# Swapping side chains on a minibinder for an odorant-binding protein

The target is the odorant-binding protein A5-like protein from Polyphaga, or possibly one domain of it.

Target sequence: MNTTDVVDAVDTAPSAKITITYPGGRTVEFGKELKPEEVKDEPQVCWDAAPDKYYTLLMFDPDAPSRMEPKIADVKHWLVVNIQGCEVKTGEVIAEYMGSGAPQGTGLHRYIFLVFEQKGKMQFKEPKSGKLDKEHRISWSMRKFRRENELGEAYAGNYFVAQWSPFVDEWRKQWEMAANSRGN

The binder is a helical miniprotein of 92 residues.

Starting sequence: DPQDDADFDYLLFFAPGDALLLPIPKKLDFSTPRDFVDEKLGGLSDEELTAKELFRALAEFMSFRAAGLVSEEDFEEFKRAFKEYIRRFRKQ

Modelled complex:
């Protein structure tokens, strides 16, 4: 991972790469721009994992609501812990995958993936964030999470950038319509 | 202010889901949307006015909206009042 682009957000950029492929074949390539509609759904991920090790996979946005004034950052987009090898499905989902919801006029946001090697299988106190509960995703601290769980420096990383597209507004409207239809 | 709009839109992207976790209100407990916002946020110091407090107030208002108890006109008034607190929050 290129250190100059992310050191403000991650302190130490890992040298190893996470291979990340979204549905439709789009790959994450250190800072390449992807559209919100291209990253809506959970990607396939892989890294050079030892089969007898446990890993934590994290995706976060340090640029919320914008990189210029990130007062709602960090935003937790995906967190899976106790992953054996690189078989993400073996892990415990703490925060379900959430794609880019970058607001109009805020420019490019970084979506940073980090993998941490755990000391072993661990219990995490982090509150769960499912499909509805998003309060625990905002004003989060990757650094605090890392420190409190003794995860050390990231083993592997990658990132893409994205900005608003009309898809973001359409997705929000669909979400609002689903909420408003519950009134019976 | 365009930055107020961006902050509001970001919170609004998340809040409707959390509104579904709240009890469904049967009636309004406020006179106007501005009164609602001022009651929830007006007593907070600058240090207490956090993104999470803004999010909670927004999610609660959205629960009234989801219950069909507020009009689109009420929602527009809510947005104007709420953005005054976003501006205060952003200046910190």
């Amino acid at each position: 991972m290129n250190t100059t682009d992310v050191v403000d957000a991650v302190d130490t950029a890992p040298s190893a790469k996470i291979t990340i492929t979204y549905p439709g074949g789009r790959t994450v390539e250190f800072g390449k721009e992807l559209k919100p509609e291209e990253v809506k759904d959970e990607p396939q991920v892989c890294w050079d994992a030892a089969p007898d090790k446990y890993y934590t996979l994290l995706m976060f946005d340090p640029d919320a609501p914008s990189r210029m004034e990130p007062k709602i950052a960090d935003v937790k987009h995906w967190l899976v812990v106790n992953i054996q090898g690189c078989e993400v499905k073996t892990g415990e989902v703490i925060a379900e995958y959430m794609g880019s919801g970058a607001p109009q006029g805020t420019g490019l946001h970084r979506y940073i993936f980090l993998v941490f090697e755990q000391k072993g299988k661990m219990q995490f106190k982090e509150p769960k964030s499912g499909k509805l509960d998003k309060e625990h995703r905002i004003s989060w601290s990757m650094r605090k999470f890392r420190r409190e769980n003794e995860l050390g420096e990231a083993y592997a990383g990658n990132y893409f950038v994205a900005q608003w597209s009309p898809f973001v507004d359409e997705w929000r409207k669909q979400w609002e319509m689903a909420a408003n239809s519950r009134g019976n | 202010d365009p930055q107020d709009d961006a902050d509001f839109d970001y919170l609004l992207f998340f809040a409707p889901g959390d509104a579904l976790l709240l009890p469904i209100p049967k009636k309004l407990d406020f006179s106007t949307p501005r009164d609602f916002v001022d009651e929830k946020l007006g007593g907070l110091s600058d240090e207490e006015l956090t993104a999470k407090e803004l999010f909670r107030a927004l999610a609660e208002f959205m629960s009234f909206r989801a219950a069909g108890l507020v009009s689109e006109e009420d929602f527009e008034e809510f947005k104007r009042a709420f953005k005054e607190y976003i501006r205060r929050f952003r200046k910190q």

The site on the target takes in loops around Pro65, Ile72 and Pro103, the stretch from Leu132 to Ile138, and a helix bearing Arg172, Trp175 and Arg182. All structures and outcomes here come from computation, not experiment. Each mutant swaps binder residues in the current lead, the best design up to that point.

## A6G+L20K

In the binder's first helix, Ala6 grazes target Pro103, while Leu20 rests against target Ala179 and Arg182. How would glycine at 6 and lysine at 20 change engagement with the target?

Result: Predicted engagement weakens greatly, and no reliable complex emerges. A lysine may be repelled by target Arg182, and glycine may loosen the helix; either could be responsible.

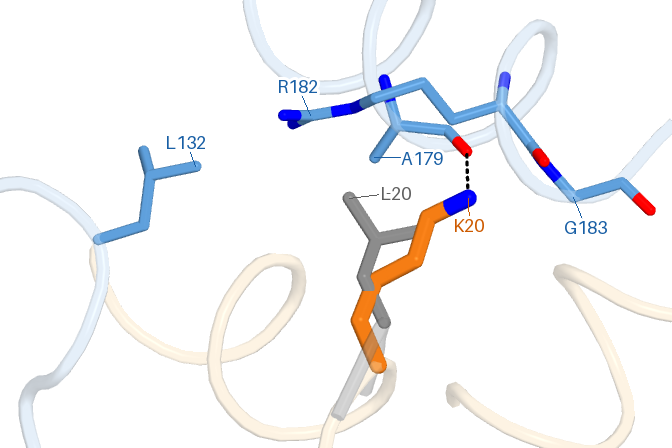
L20K beside target Leu132, Ala179 and Arg182, with the old side chain gray, the new one orange and target residues blue. Dashes in these pictures mark polar contacts in a single prediction; the text follows the consensus of the predictions, so the two can differ.

## F13L+R90Y

Binder Phe13 contacts target Gly101, Val168, Trp171 and Arg172, and binder Arg90 makes a backbone hydrogen bond to target Lys71. Claim: leucine and tyrosine here make a better binder. Agree or disagree?

Result: Disagree; it is predicted to bind worse. Leu13 loses target Val168, while Tyr90 keeps the hydrogen bond and lies against target Pro65 and Lys71. These contacts do not settle which swap hurts.

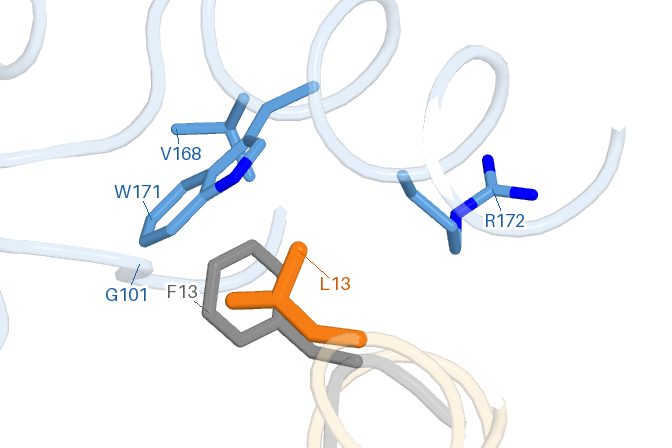
F13L with target Gly101, Val168, Trp171 and Arg172.

## F14I

Binder Phe14 sits among target Met98, Lys134 and Ile138. Which tag fits an isoleucine here: better, worse or tie?

Result: Worse, by a large predicted margin, with no dependable placement on the target. Isoleucine is still hydrophobic, so shape is the likelier problem: it branches next to the backbone, which may crowd this helical position.

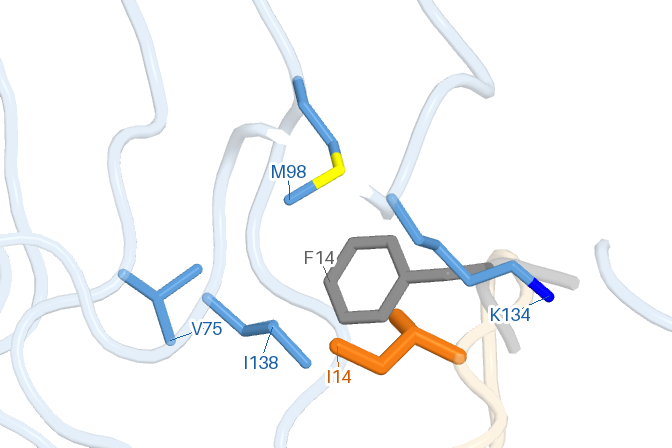
F14I with target Val75, Met98, Lys134 and Ile138.

## L12K

Binder Leu12 lies against target Arg172. How would lysine change engagement?

Result: It weakens modelled engagement. Lys12 forms a salt bridge with target Glu176 but gives up the contact with Arg172. The charge pair apparently fails to repay the lost nonpolar packing, perhaps because charged groups must shed water to meet.

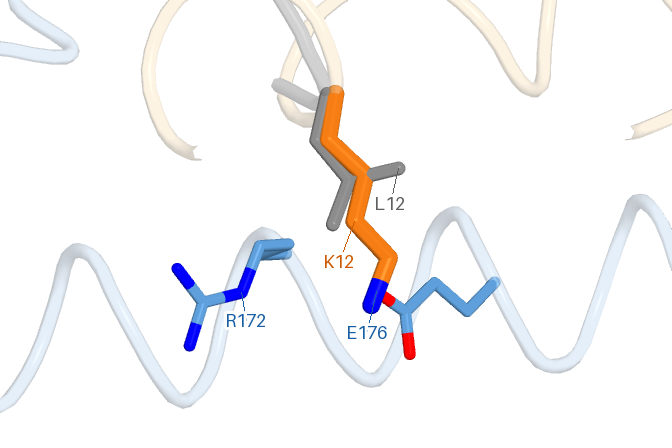
L12K with target Arg172 and Glu176.

## F13M+Q92E

Binder Phe13, beside target Val168 and Trp171, becomes methionine. The binder's terminal Gln92, which has a backbone hydrogen bond to target Lys71, becomes glutamate. Would you agree that this mutant beats the current lead?

Result: Disagree; predicted binding is far worse. The binder finds no trustworthy position, leaving no contacts to explain the loss or separate the swaps.

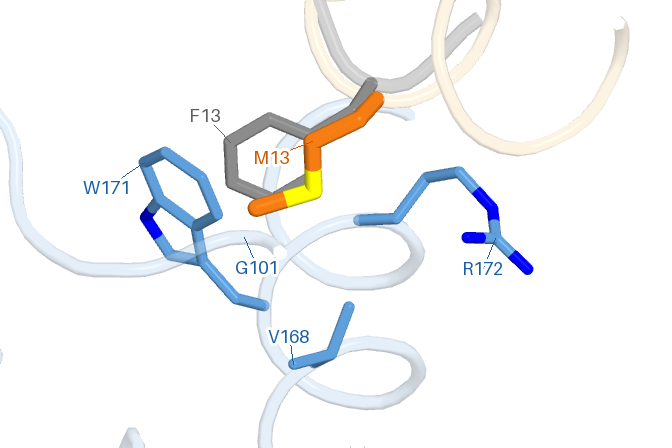
F13M with target Gly101, Val168, Trp171 and Arg172.

## F14L

Leucine replaces binder Phe14, whose ring meets target Met98, Lys134 and Ile138. Better, worse or tie?

Result: Better in the prediction, and F14L joins the current lead. Leu14 keeps target Met98 and Lys134 but lets go of Ile138. Elsewhere, binder Leu20 gains target Trp175, and binder Arg65 forms a salt bridge with target Glu176. Smaller than phenylalanine and branched farther out than isoleucine, leucine may let the whole helix settle more comfortably.

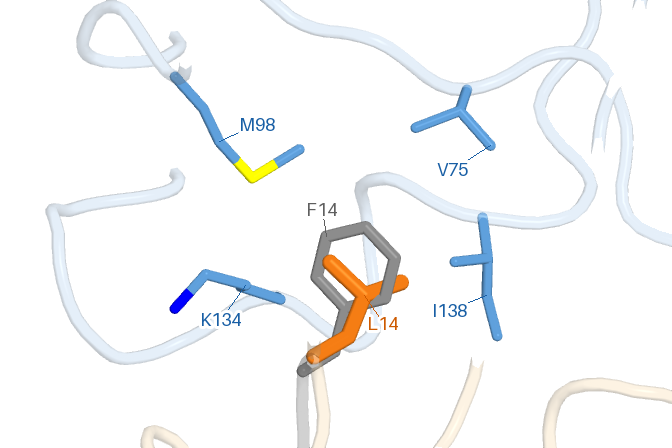
F14L with target Val75, Met98, Lys134 and Ile138.

## A19I+L21Y

Binder Ala19 only brushes target Arg182, while binder Leu21 leans on target Leu132 and Asp133. What would the bulkier isoleucine and tyrosine do to engagement?

Result: Computed engagement falls sharply, and the binding arrangement becomes uncertain. Extra bulk at either position may crowd this end of the helix.

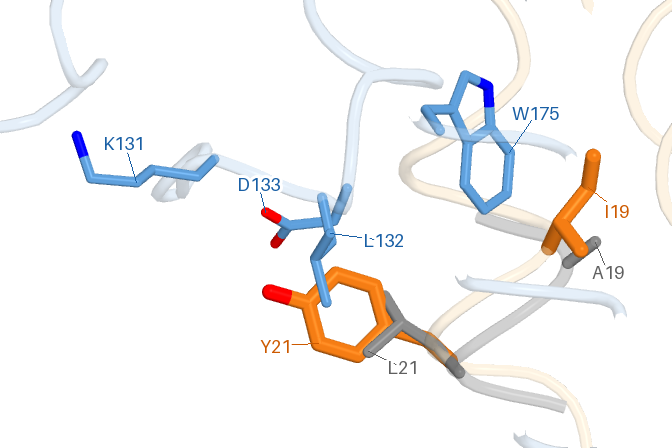
A19I+L21Y laid onto the earlier design's pose, with target Lys131, Leu132, Asp133 and Trp175.

## L14M+R90K

Binder Leu14 touches target Met98 and Lys134. In the current lead, Arg90 has a salt bridge to target Glu69 besides its backbone bond to Lys71. Claim: methionine and lysine improve the binder. Agree or disagree?

Result: Disagree; it is expected to bind far worse, and no convincing complex forms. Both swaps preserve chemical class, which suggests that exact shape matters at one or both positions.

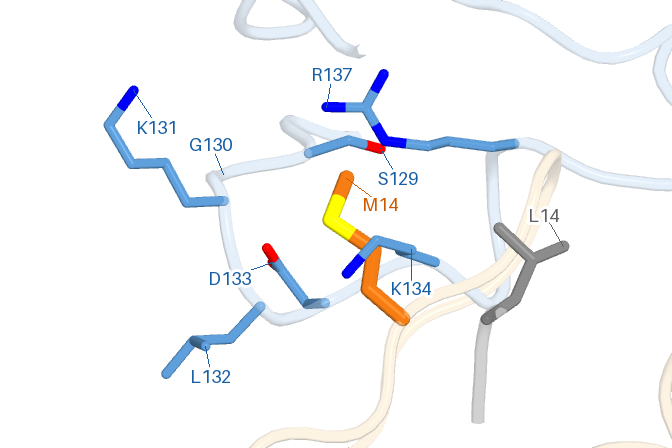
L14M laid onto the earlier design's pose, with target Leu132, Asp133, Lys134 and Arg137.

## D18S+K52R

Binder Asp18 hydrogen-bonds to the target backbone at Leu132, Lys134 and Glu135, close to that glutamate's negative charge. Binder Lys52 touches target Ile138. With serine at 18 and arginine at 52, is the tag better, worse or tie?

Result: Better, as modelled, and both swaps are carried forward. Ser18 bonds to the backbone of target Leu132 and Lys134, and Arg52 to that of target Glu135 and Ile138. Binder Pro16 also gains target Glu176. Relief of charge repulsion and the arginine's new bonds may both help, though neither is tested alone.

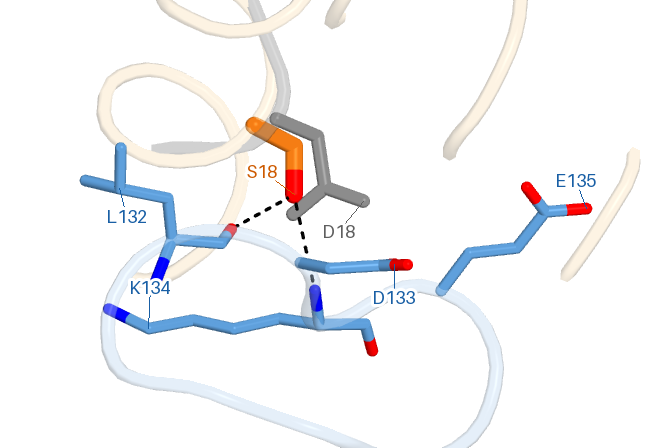
D18S with target Leu132, Asp133, Lys134 and Glu135.

## A6G+L14V

Binder Ala6 skims target Pro65, Pro103 and Thr106, and binder Leu14 meets target Met98 and Lys134. How would glycine and valine change engagement?

Result: Predicted engagement is much weaker, with no credible docking. Valine branches next to the backbone, like the isoleucine that fared badly at 14. Yet A6G also appeared in an earlier heavy loss, so both swaps are suspects.

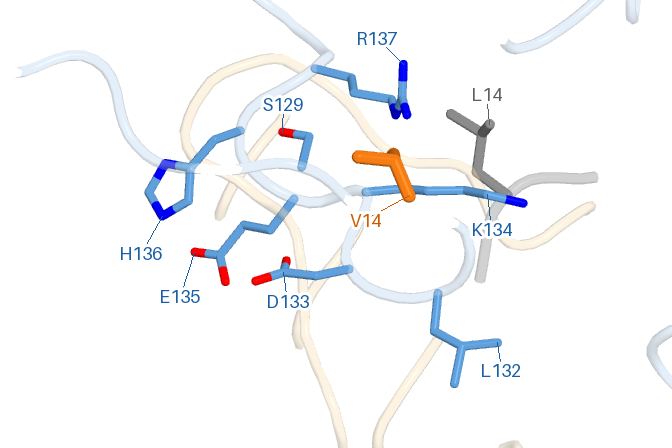
L14V laid onto the earlier design's pose, with target Leu132, Asp133, Lys134 and Glu135.

## D7I+F13G

Binder Asp7 lies against target Ile72, and binder Phe13 against target Gly101, Val168 and Trp171. Claim: isoleucine at 7 and glycine at 13 make a better binder. Agree or disagree?

Result: Agree, it is predicted to bind far better, and it becomes the current lead. Ile7 settles on target Pro65, while Gly13 scarcely reaches target Arg172. Binder Gln3 gains a hydrogen bond to target Ser66, and binder Asp9 meets target Pro103.

Isoleucine plausibly suits this nonpolar patch better than aspartate, and removing the ring may let the helix shift. The credit cannot be divided, but the ring's contacts are evidently dispensable in this combination.

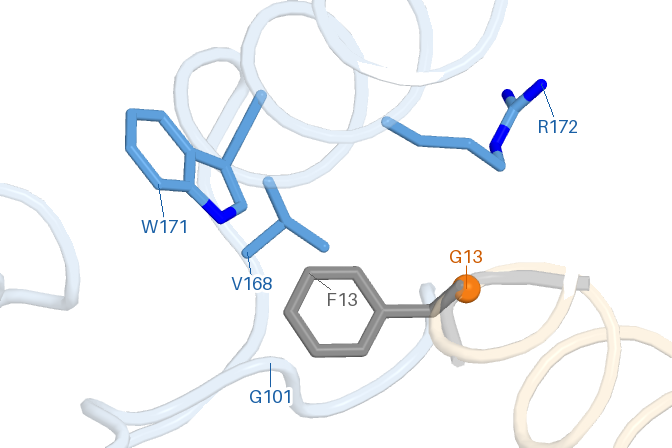
F13G with target Gly101, Val168, Trp171 and Arg172.

## D9S+A66I

Binder Asp9, touching target Pro103, becomes serine. Binder Ala66, touching target Ala179, becomes isoleucine. Better, worse or tie?

Result: A predicted tie, so the current lead stays. Ser9 keeps its contact, and Ile66 spreads across target Glu176, Ala179 and Asn180. The added neighbors are polar and may offer a hydrophobic side chain little reward.

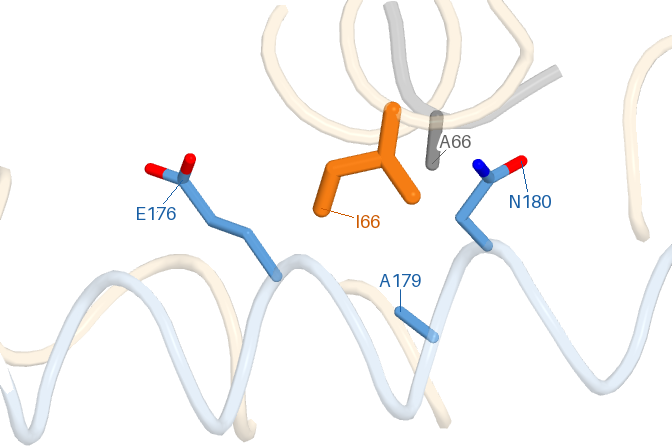
A66I with target Glu176, Ala179 and Asn180.

## L22M+I24V

In a binder loop, Leu22 makes a backbone hydrogen bond to target Arg182, and Ile24 rests on the same arginine. How would methionine and valine alter engagement?

Result: They leave computed engagement essentially unchanged and are not kept. Both contacts survive, probably because the backbone bond needs no particular side chain and valine still reaches the arginine.

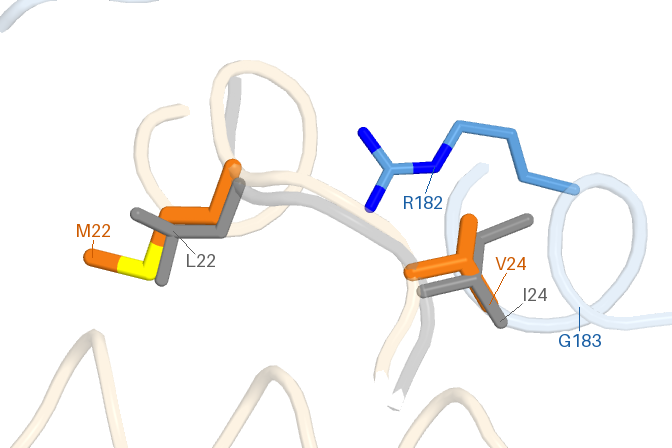
L22M+I24V with target Arg182 and Gly183.

## A66S

Binder Ala66 sits against target Ala179, and serine adds a hydroxyl. Would you agree that this improves on the current lead?

Result: Disagree; predicted binding is about equal, and alanine stays. Ser66 holds the same contact. Since the mutant with isoleucine here also tied, the position looks tolerant.

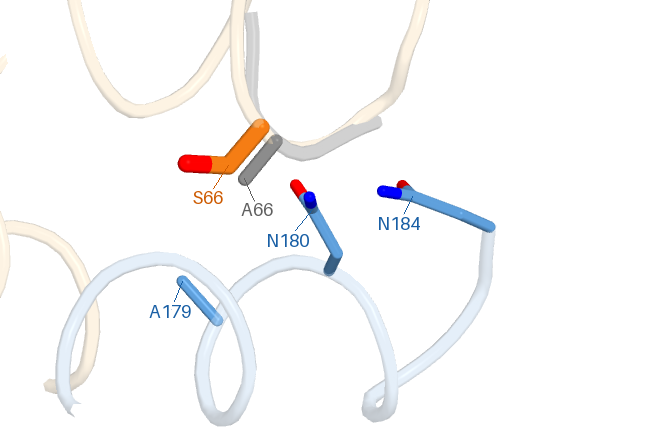
A66S with target Ala179, Asn180 and Asn184.

## R56G+R65Q

Binder Arg56 forms a salt bridge with target Glu135, while binder Arg65 now only grazes target Glu176 and Asn180. How would you tag glycine and glutamine in their places: better, worse or tie?

Result: Tie, by prediction, and neither swap is adopted. Gly56 has no lasting contact with the target, and Gln65 just brushes target Asn180. The salt bridge seems to contribute little.

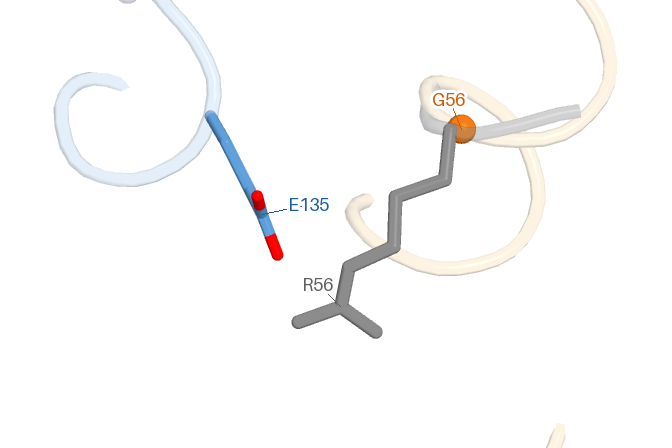
R56G with target Glu135.

## Y10F+I24Y

Binder Tyr10 nestles among target Ala64, Pro65, Ile72, Val75 and Pro103, and binder Ile24 meets target Arg182. How would phenylalanine at 10 and tyrosine at 24 change engagement?

Result: Modelled engagement stays about the same, and the current lead stands. Phe10 keeps the same neighbors, suggesting that the ring matters more than its hydroxyl. Tyr24 adds target Gly183 without evident benefit.

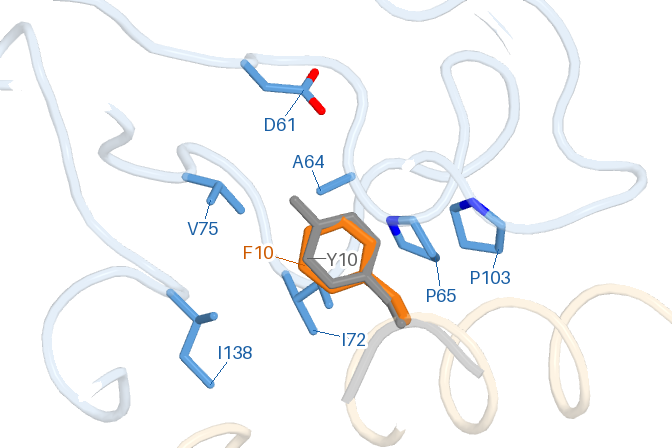
Y10F with target Ala64, Pro65, Ile72, Val75 and Pro103.

## R56Y+R90Q

Binder Arg56 and Arg90 form salt bridges with target Glu135 and Glu69, respectively. Claim: tyrosine at 56 and glutamine at 90 give a better binder. Agree or disagree?

Result: Disagree; it is expected to bind worse. Tyr56 still touches target Glu135, and Gln90 keeps the backbone bond to target Lys71. Both salt bridges disappear, however, as does the bond from binder Gln3 to target Ser66. Because losing Arg56 was tolerated before, R90Q is the likelier cause, though tyrosine's bulk could contribute.

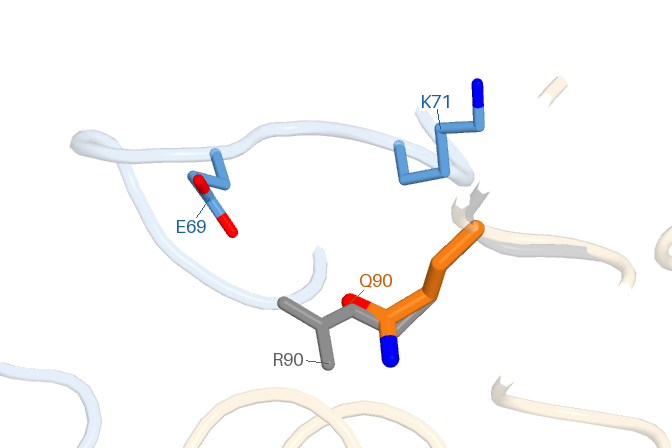
R90Q with target Glu69 and Lys71.

## R56S+G68A

Serine replaces binder Arg56, the partner of target Glu135, and alanine replaces binder Gly68, a loop residue with no persistent hold on the target. Better, worse or tie?

Result: A computed tie, leaving the current lead in place. Neither new residue stays in touch with the target, again suggesting that this salt bridge is optional.

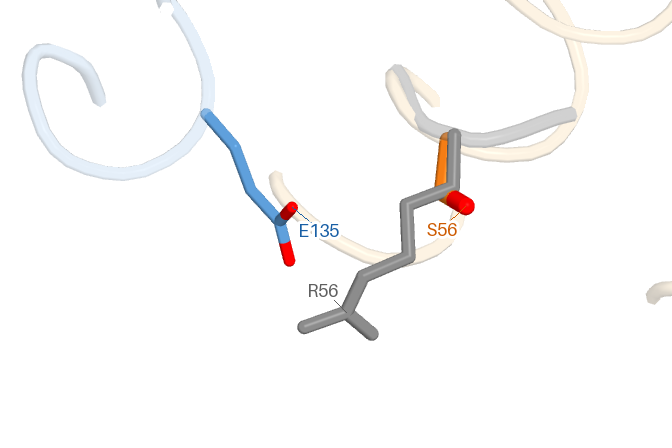
R56S with target Glu135.

## The final design: D7I+F13G+F14L+D18S+K52R

The best design overall carries these five swaps and is predicted to bind far better than the start, with a confidently modelled interface.

Final sequence: DPQDDAIFDYLLGLAPGSALLLPIPKKLDFSTPRDFVDEKLGGLSDEELTARELFRALAEFMSFRAAGLVSEEDFEEFKRAFKEYIRRFRKQ

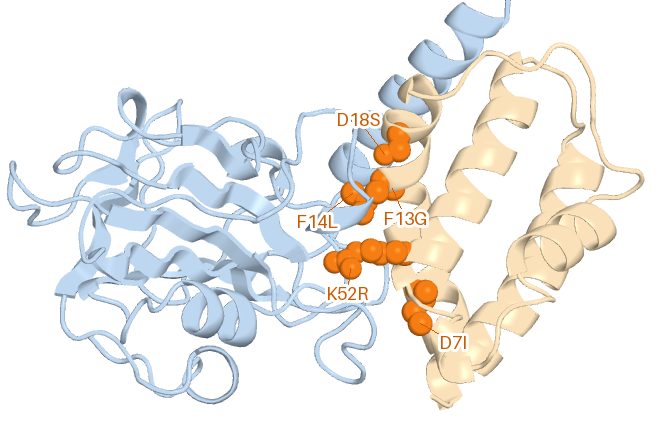
The final complex, with the target pale blue, the binder pale orange and the side chains changed by D7I+F13G+F14L+D18S+K52R as orange spheres.

## What this target wants from a binder

The predictions favor a first helix that brings nonpolar side chains to the target's loops: isoleucine at binder position 7 against target Pro65, an aromatic ring at 10, and leucine at 14 against target Met98 and Lys134. Leu14 is the only gain traced to a single swap. Glycine at 13 is favored together with Ile7.

Near target Glu135, the predictions favor binder Ser18 paired with Arg52, both hydrogen-bonding to the target backbone. Binder Leu20 and Leu21 provide nonpolar packing, the first against target Trp175 and Ala179 and both against target Leu132. Binder Arg90 pairs with target Glu69. Every mutant that replaces Leu20, Leu21 or Arg90 loses ground, although always alongside another swap.

The predictions argue against isoleucine at binder position 14 and lysine at 12. Paired swaps also cast doubt on valine or methionine at 14, glycine at 6, and added bulk at 19 or 21. Binder positions 9, 22, 24, 56, 65, 66 and 68 all change in mutants that tie, so they appear to offer freedom but little predicted gain.